# Fitting a minibinder to a cyanobacterial oxidoreductase

The starting design, an 84-residue minibinder, rests a helix and a strand against an SDR family NAD(P)-dependent oxidoreductase from Cyanophyceae. The target sequence may represent just one domain. All structures and outcomes here are computed, and none comes from an experiment.

Target: MKKVIVITGISRGLGRAMTDEFIRLGHTIIGCACSASAVEKLTNQYGNSHQFTCVNVADEKSVREWAAKTLGNYSTPDLLINNAAIINQPRSVWEVNSEEFSQLIDINIKGVANVMRHFLPLLETYDYLENS

Starting design: DFSLEEILRTILKAFKDYRKANGFPDVDLDPSSFSFPDFSDDPDFSKYSLFSADLSGPYIDEDGNFVEDDFDYFLLLIVIRDRR

In silico complex, binder last:
Amino acid sequence: MKKVIVITGISRGLGRAMTDEFIRLGHTIIGCACSASAVEKLTNQYGNSHQFTCVNVADEKSVREWAAKTLGNYSTPDLLINNAAIINQPRSVWEVNSEEFSQLIDINIKGVANVMRHFLPLLETYDYLENS
Amino acid sequence: DFSLEEILRTILKAFKDYRKANGFPDVDLDPSSFSFPDFSDDPDFSKYSLFSADLSGPYIDEDGNFVEDDFDYFLLLIVIRDRR
Repeated sequence: MKKVIVITGISRGLGRAMTDEFIRLGHTIIGCACSASAVEKLTNQYGNSHQFTCVNVADEKSVREWAAKTLGNYSTPDLLINNAAIINQPRSVWEVNSEEFSQLIDINIKGVANVMRHFLPLLETYDYLENS
Repeated sequence: DFSLEEILRTILKAFKDYRKANGFPDVDLDPSSFSFPDFSDDPDFSKYSLFSADLSGPYIDEDGNFVEDDFDYFLLLIVIRDRR
């Protein structure tokens, strides 16, 4: 059965591989990536039945706007995959400068919180109020 | 239909395909490789199935050598809408 799947970090790596596989199985993807050029390529490849948006998950306002757009265009998401992340090279904690560490927290922790804050209500509230 | 097992097998297939495409060694993973926080006792989360997966990190190759992480790290937080 066709499902609506939200995935963060779709431009490359595992996120892109998951996007490609779920689409191959007939699902609808609502995805985001930081790279406008990657978003454009995906949109050109897969067309308008999917939604690909340039969003930095660390930017709470951008995530809120992305969730609002999703609500207006698609049925309630069935699955949310928080995949967007960055990692540093392995090293001692005292060797990671403050700016690099802040970027890790912003994307890996705050980014997940932003996506959950704005998409979790869509999975629960709008299915029962808007689409049933 | 869109069971947790089906979702996990799809993610694992994507992960294996990604590794193969990038020349990384194959891995023997199945749905039991995922970590699952237990939120069954929490009324605020009982409507959701929340799962995490760590598909990254160092591994031991076939010769027993510790292989430093040449792979992208993936920490996934997966939320499935429960529609019983």

The binder's first helix lies along the target helix carrying Leu14, Met18 and Glu21. Its second strand pairs backbone to backbone with target Asp78, Leu80 and Asn82. Near the binder's N-terminus, Phe2 nestles among target Lys3, Ile5, Phe22, His27 and Leu79.

Each trial makes several binder swaps in the working design, the best so far, and is judged against it.

## Trial 1: F2W, I7A, K47A, R81D

These swaps are predicted to destabilize the complex. On the binder's second strand, Arg81 formed salt bridges with target Asp78 and Asp127, which an aspartate would tend to repel. Ala47 gives up a loop salt bridge to target Glu124, and helix residue Ala7 only grazes target Leu79. Trp2 keeps its old partners, but the binder shifts. The starting design stays.

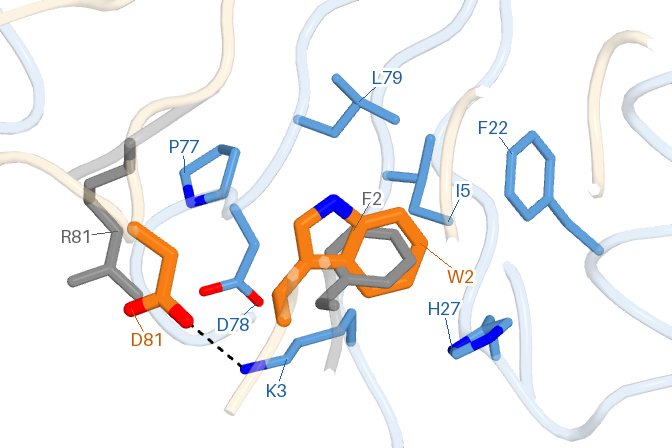
F2W and R81D near target Phe22, His27 and Asp78, with old side chains gray, new ones orange and target residues blue. Each close-up shows one of several predicted models, with close polar atoms joined by dashes; a bond that most other predictions lack is treated as absent in the text.

## Trial 2: D44P, R81F

The modelled interaction gets stronger. Binder Phe81 trades salt bridges for packing against target Leu79, Leu80 and Leu120, keeping the backbone bond to Asp78. Binder Ile11 and Leu76 also reach target Ile81, while loop residue Pro44 makes little contact. Better nonpolar packing is a plausible cause, and both swaps carry forward.

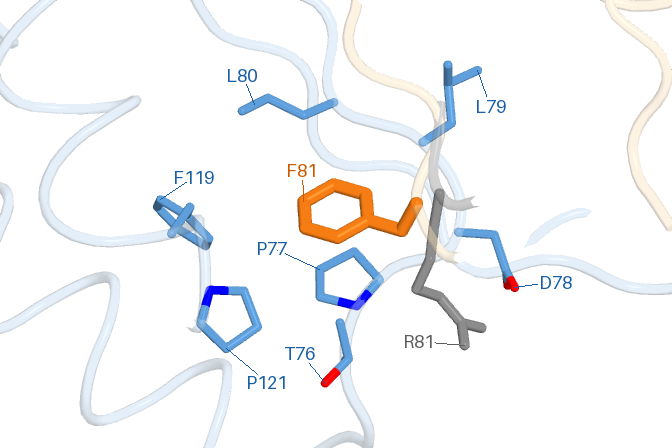
R81F beside target Asp78, Leu79 and Leu80.

## Trial 3: K13R, F15M

This pair brings a large predicted loss. In the binder helix, Arg13 lacks the salt bridge that lysine made with target Glu21, yet remains near the positive Arg24. Met15 scarcely reaches target Leu14, where phenylalanine packed. Both may loosen the helix's hold, and neither is kept.

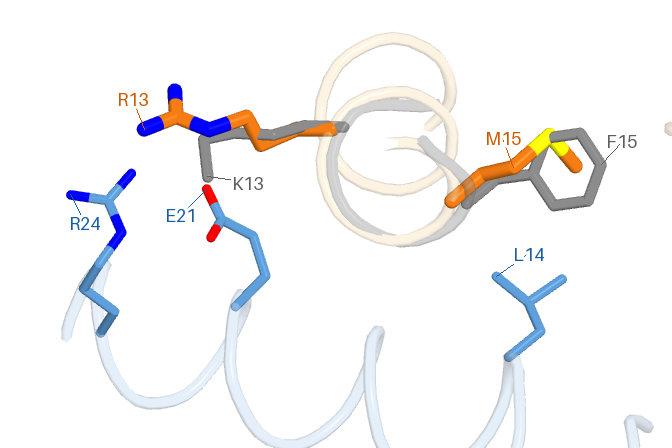
K13R and F15M with target Leu14, Glu21 and Arg24.

## Trial 4: A14I, Y18N, L77V, I80L

The result is a poorer predicted binder, so it is set aside. In the binder helix, Ile14 extends to target Glu21, and Asn18 touches target Ala17 instead of Gly13. On the strand, Val77 adds target Val112 and Leu80 stays peripheral. The binder moves and its Phe2 loses target Phe22, perhaps because isoleucine crowds the space between the helices.

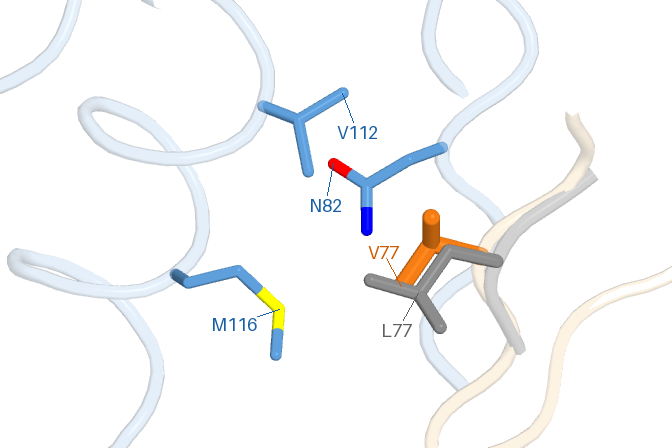
L77V beside target Asn82, Val112 and Met116.

## Trial 5: A14V, Y18H, L50P, F81N

These swaps are computed to be strongly unfavorable and are dropped. Binder Asn81 hydrogen-bonds to the backbone of target Pro77 but abandons the leucines that phenylalanine covered. Val14 adds bulk between the helices, and His18 and Pro50 make no lasting contact. Proline also lacks a backbone NH, which may disturb the binder's first strand.

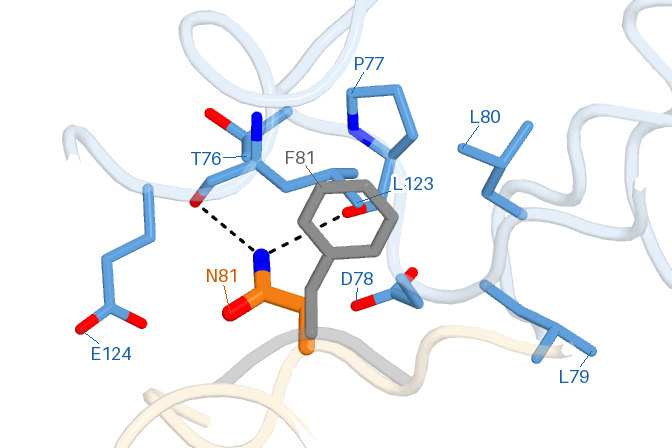
F81N among target Pro77, Asp78 and Leu123.

## Trial 6: F45S, L77W

Here comes a predicted gain, and both swaps join the working design. Binder Trp77 preserves the strand's hydrogen bonds to target Asn82 and packs on Val112 in place of Met116. Its broad ring may cover this nonpolar patch better. Loop position 45 has no steady target contact before or after, though an indirect effect is possible.

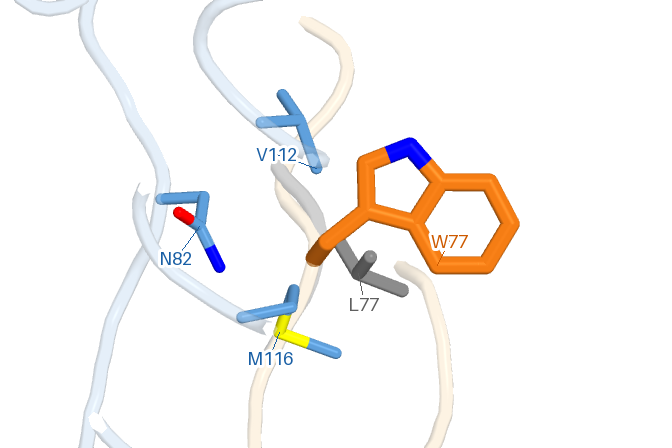
L77W with target Asn82, Val112 and Met116.

## Trial 7: Y48V, D70E, L76M, F81K

The modelled interaction gets much weaker. On the binder's first strand, Val48 leaves target Leu120 for Glu124. Binder Lys81 also loses Leu120, while gaining a hydrogen bond to target Thr76 and a salt bridge to Glu130. Glu70 and Met76 keep their predecessors' contacts. Uncovering that leucine may contribute, and the set is discarded.

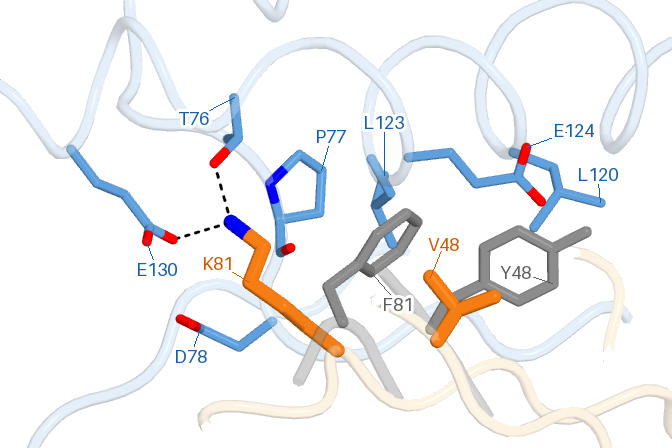
F81K and Y48V near target Thr76, Leu120 and Glu130.

## Trial 8: I11L, I80T

This pair is predicted to destabilize the complex and is not retained. In the binder helix, Leu11 still touches target Met18 but misses Ile81, which binder Leu76 also loses. Position 80 hardly meets the target either way. Isoleucine's shape may matter at 11, though threonine could affect the binder's own packing.

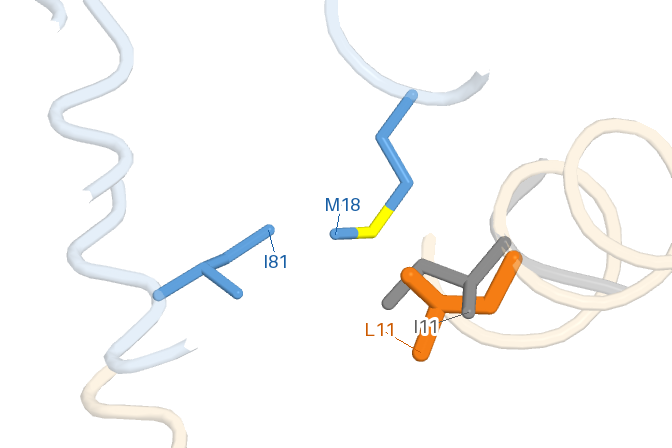
I11L beside target Met18 and Ile81.

## Trial 9: F15L, P43F, V79A, F81K

Together these give a better predicted binder, and all carry forward. Binder Leu15 maintains contact with target Leu14, and loop residue Phe43 reaches target Met116. The smaller Ala79 keeps its strand pairing and packs on target Leu120. Lys81 hydrogen-bonds to target Thr76, while binder Tyr48 gains a bond to the backbone of target Pro77.

F81K also appeared in trial 7's predicted loss, so its companions evidently matter. Here Leu120 stays covered.

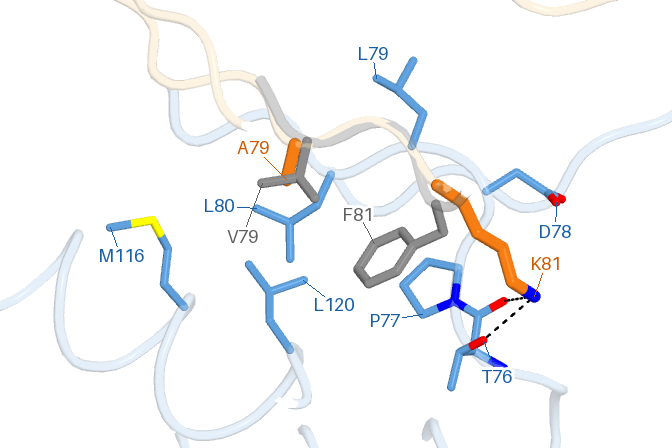
F81K and V79A with target Thr76, Leu80 and Leu120.

## Trial 10: P44D, S45F, W77Y, K81R

A large predicted loss follows, leaving the working design unchanged. Binder Pro44 and Ser45 had come to hydrogen-bond with the backbone of target Leu123 and Pro121, and their replacements lose those bonds. Tyr77 packs on target Val112 but no longer on Asn82. Arg81 gains a salt bridge to target Asp78, apparently too little to offset the rearranged loop.

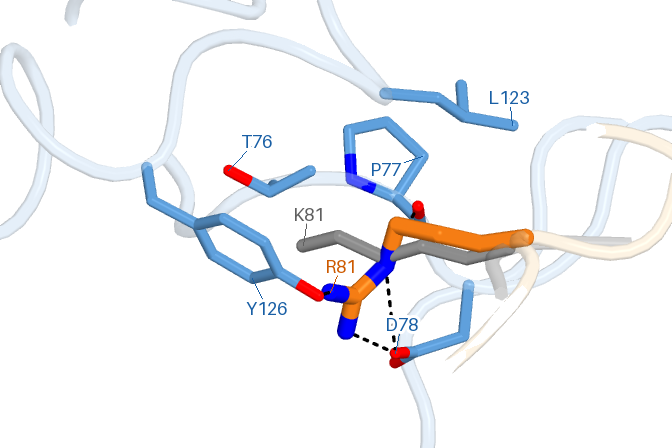
K81R near target Thr76, Asp78 and Tyr126.

## Trial 11: I11V, A14S, L50V, L55M

These swaps are computed to be unfavorable and go no further. The shorter binder Val11 misses target Ile81, Val50 loosens from target Met116, and loop residue Met55 has no steady partner. Ser14 adds a hydrogen bond to the backbone of target Ala17, but thinner nonpolar packing seems to outweigh it.

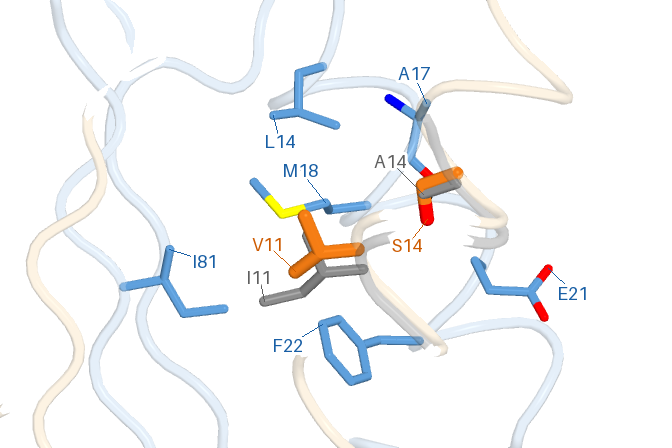
A14S and I11V facing target Ala17, Met18 and Ile81.

## Trial 12: Y18D, D28K, F36V, F74H

This set is predicted to stabilize the complex and becomes the working design. The contacts do not explain why. Binder Asp18 still touches target Gly13, strand residue His74 still touches target Leu14, and loop positions 28 and 36 remain off the interface.

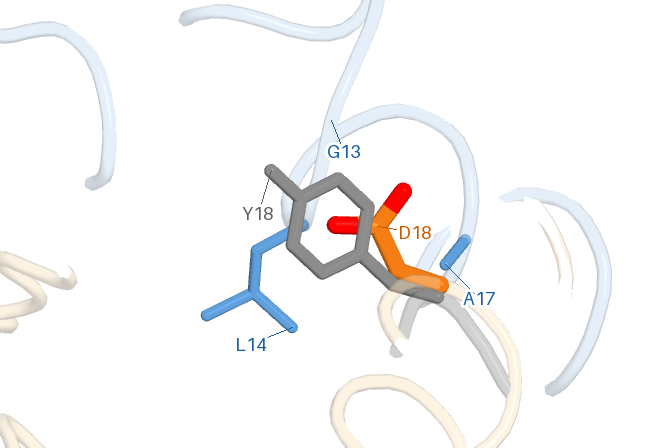
Y18D beside target Gly13, Leu14 and Ala17.

## Trial 13: L15I, I78A

The outcome is a far poorer predicted binder, and both swaps are dropped. Their direct contacts hardly change: binder Ile15 meets target Leu14, and Ala78 brushes the target strand. Yet the binder shifts, and its Ile11 loses target Ile81. Shrinking position 78 may remove internal support between strand and helix.

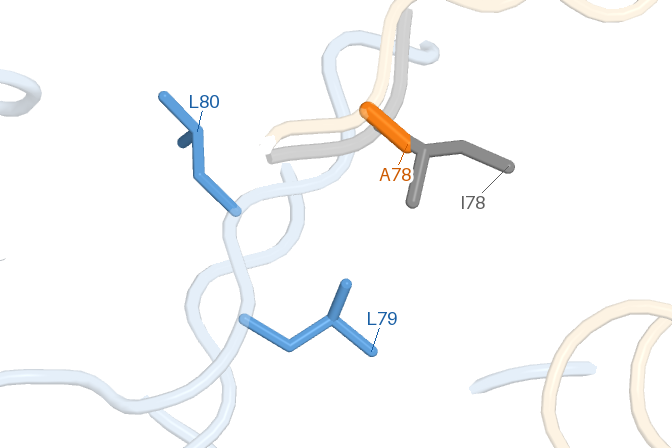
I78A next to target Leu79 and Leu80.

## Trial 14: A14M, D18L, L50F, L76M

The modelled interaction weakens, so the working design stands. Binder Leu18 gains target Leu14, and Phe50 gains target Leu120 and Leu122. However, binder Met14 loses target Met18, Met76 loses target Leu14, and the salt bridge from binder Lys13 to target Glu21 breaks. The extra bulk may spoil the seating of the helix.

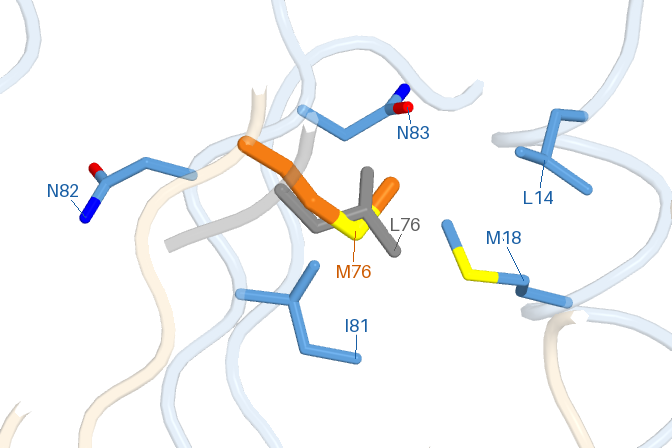
L76M among target Leu14, Met18 and Asn83.

## Trial 15: D1N, L75F, L76V, K81E

Predicted binding is essentially unchanged, and the swaps are not adopted. Binder Asn1 replaces a salt bridge to target Lys3 with a hydrogen bond, Phe75 stays marginal, and Val76 trades target Leu14 and Met18 for Ile81. Glu81 sits near the like-charged target Asp78 but keeps the backbone bond, suggesting that positive charge is dispensable here.

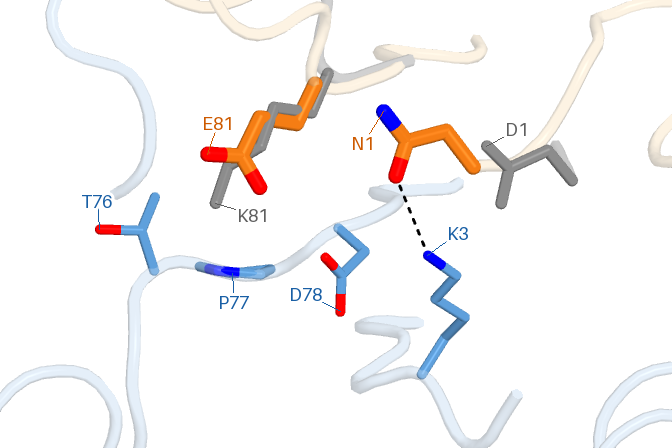
K81E and D1N with target Lys3, Thr76 and Asp78.

## Trial 16: I11L, F43Y, P44V, A79R

This combination is predicted to destabilize the complex sharply and is rejected. Binder Arg79 loses both the backbone bond to target Leu80 and packing on Leu120; a long, charged side chain probably suits that nonpolar spot poorly. The binder shifts, its loop residues Tyr43 and Val44 lie toward target Leu122, and its Leu11 exchanges target Ile81 for Phe22.

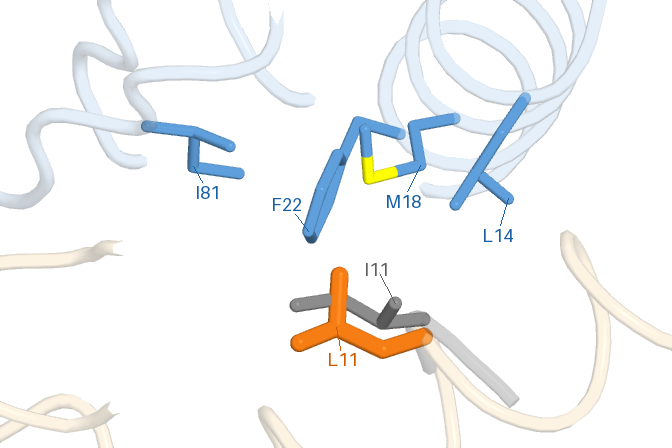
I11L near target Met18, Phe22 and Ile81.

## Trial 17: W77F, I78L

The prediction stays about level, and the working design remains. On the binder strand, Phe77 reproduces tryptophan's contacts with target Asn82 and Val112, while Leu78 reaches target Ile81. Both preserve the side chain's nonpolar character, which may explain the tolerance.

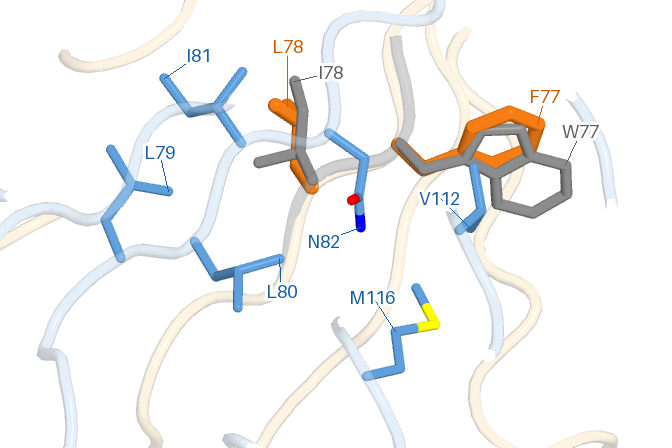
W77F and I78L with target Ile81, Asn82 and Val112.

## Trial 18: F2H, Y48F, L76D, I80Y

These swaps are computed to be very unfavorable and are discarded. Binder His2 leaves its pocket, and Asp76 withdraws from target Leu14 and Met18, a costly place to bury charge. Phe48 loses the hydrogen bond to target Pro77. Tyr80 gains target Leu79, but the binder is displaced.

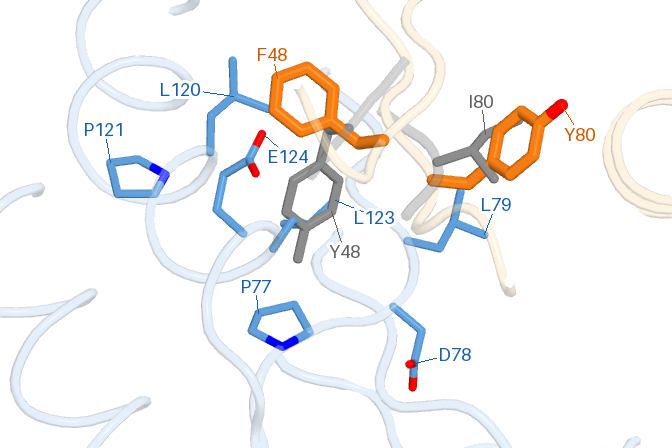
Y48F and I80Y near target Pro77, Leu79 and Leu120.

## Trial 19: F2L, A14L, F71M, L76I

The predicted loss is large, and nothing carries forward. Binder Leu2 falls short of target Phe22 and His27, loop residue Met71 loses target Pro90, and Ile76 loses target Leu14 and Met18. Leucine at binder position 14 reaches target Glu21, while binder Lys13 stops packing there. Several anchors seem to loosen at once.

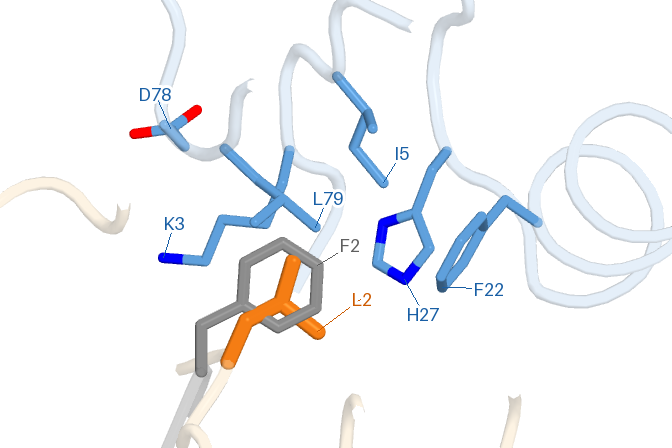
F2L among target Ile5, Phe22, His27 and Leu79.

## What this target wants

The best design is the one from trial 12, a far better predicted binder than the start, with a confidently modelled interface.

Final design: DFSLEEILRTILKALKDDRKANGFPDVKLDPSSFSVPDFSDDFPSSKYSLFSADLSGPYIDEDGNFVEDDFDYHLLWIAIKDRR

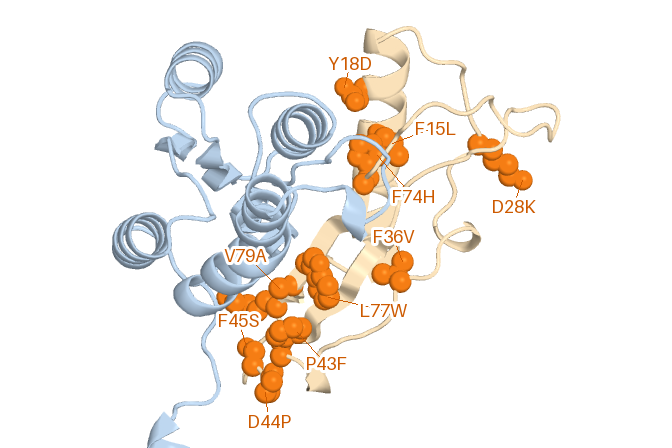
The final complex, with target pale blue, binder pale orange and side chains that differ from the start as orange spheres.

Because swaps came in groups, individual preferences remain inferences. Along the binder's N-terminus and helix, the predictions favor Phe2 in the pocket by target Phe22, Ile11 against target Met18 and Ile81, and Lys13 paired with target Glu21. They also favor a small alanine at 14, since every replacement belonged to a predicted loss.

On the second strand, they favor intact backbone pairing with target Asp78, Leu80 and Asn82. That goes with leucine at binder position 76 (valine is tolerated in one combination), tryptophan or phenylalanine at 77, isoleucine or leucine at 78, and a small nonpolar residue at 79. The side chain at 81 depends on its surroundings. Nearby, binder Pro44, Ser45 and Tyr48 hold the target's Pro77 and Leu120 to Leu123 region.

The predictions argue against bulk at binder position 14, charge at 76 or 79, a shrunken side chain at 78, and giving up Phe2's packing.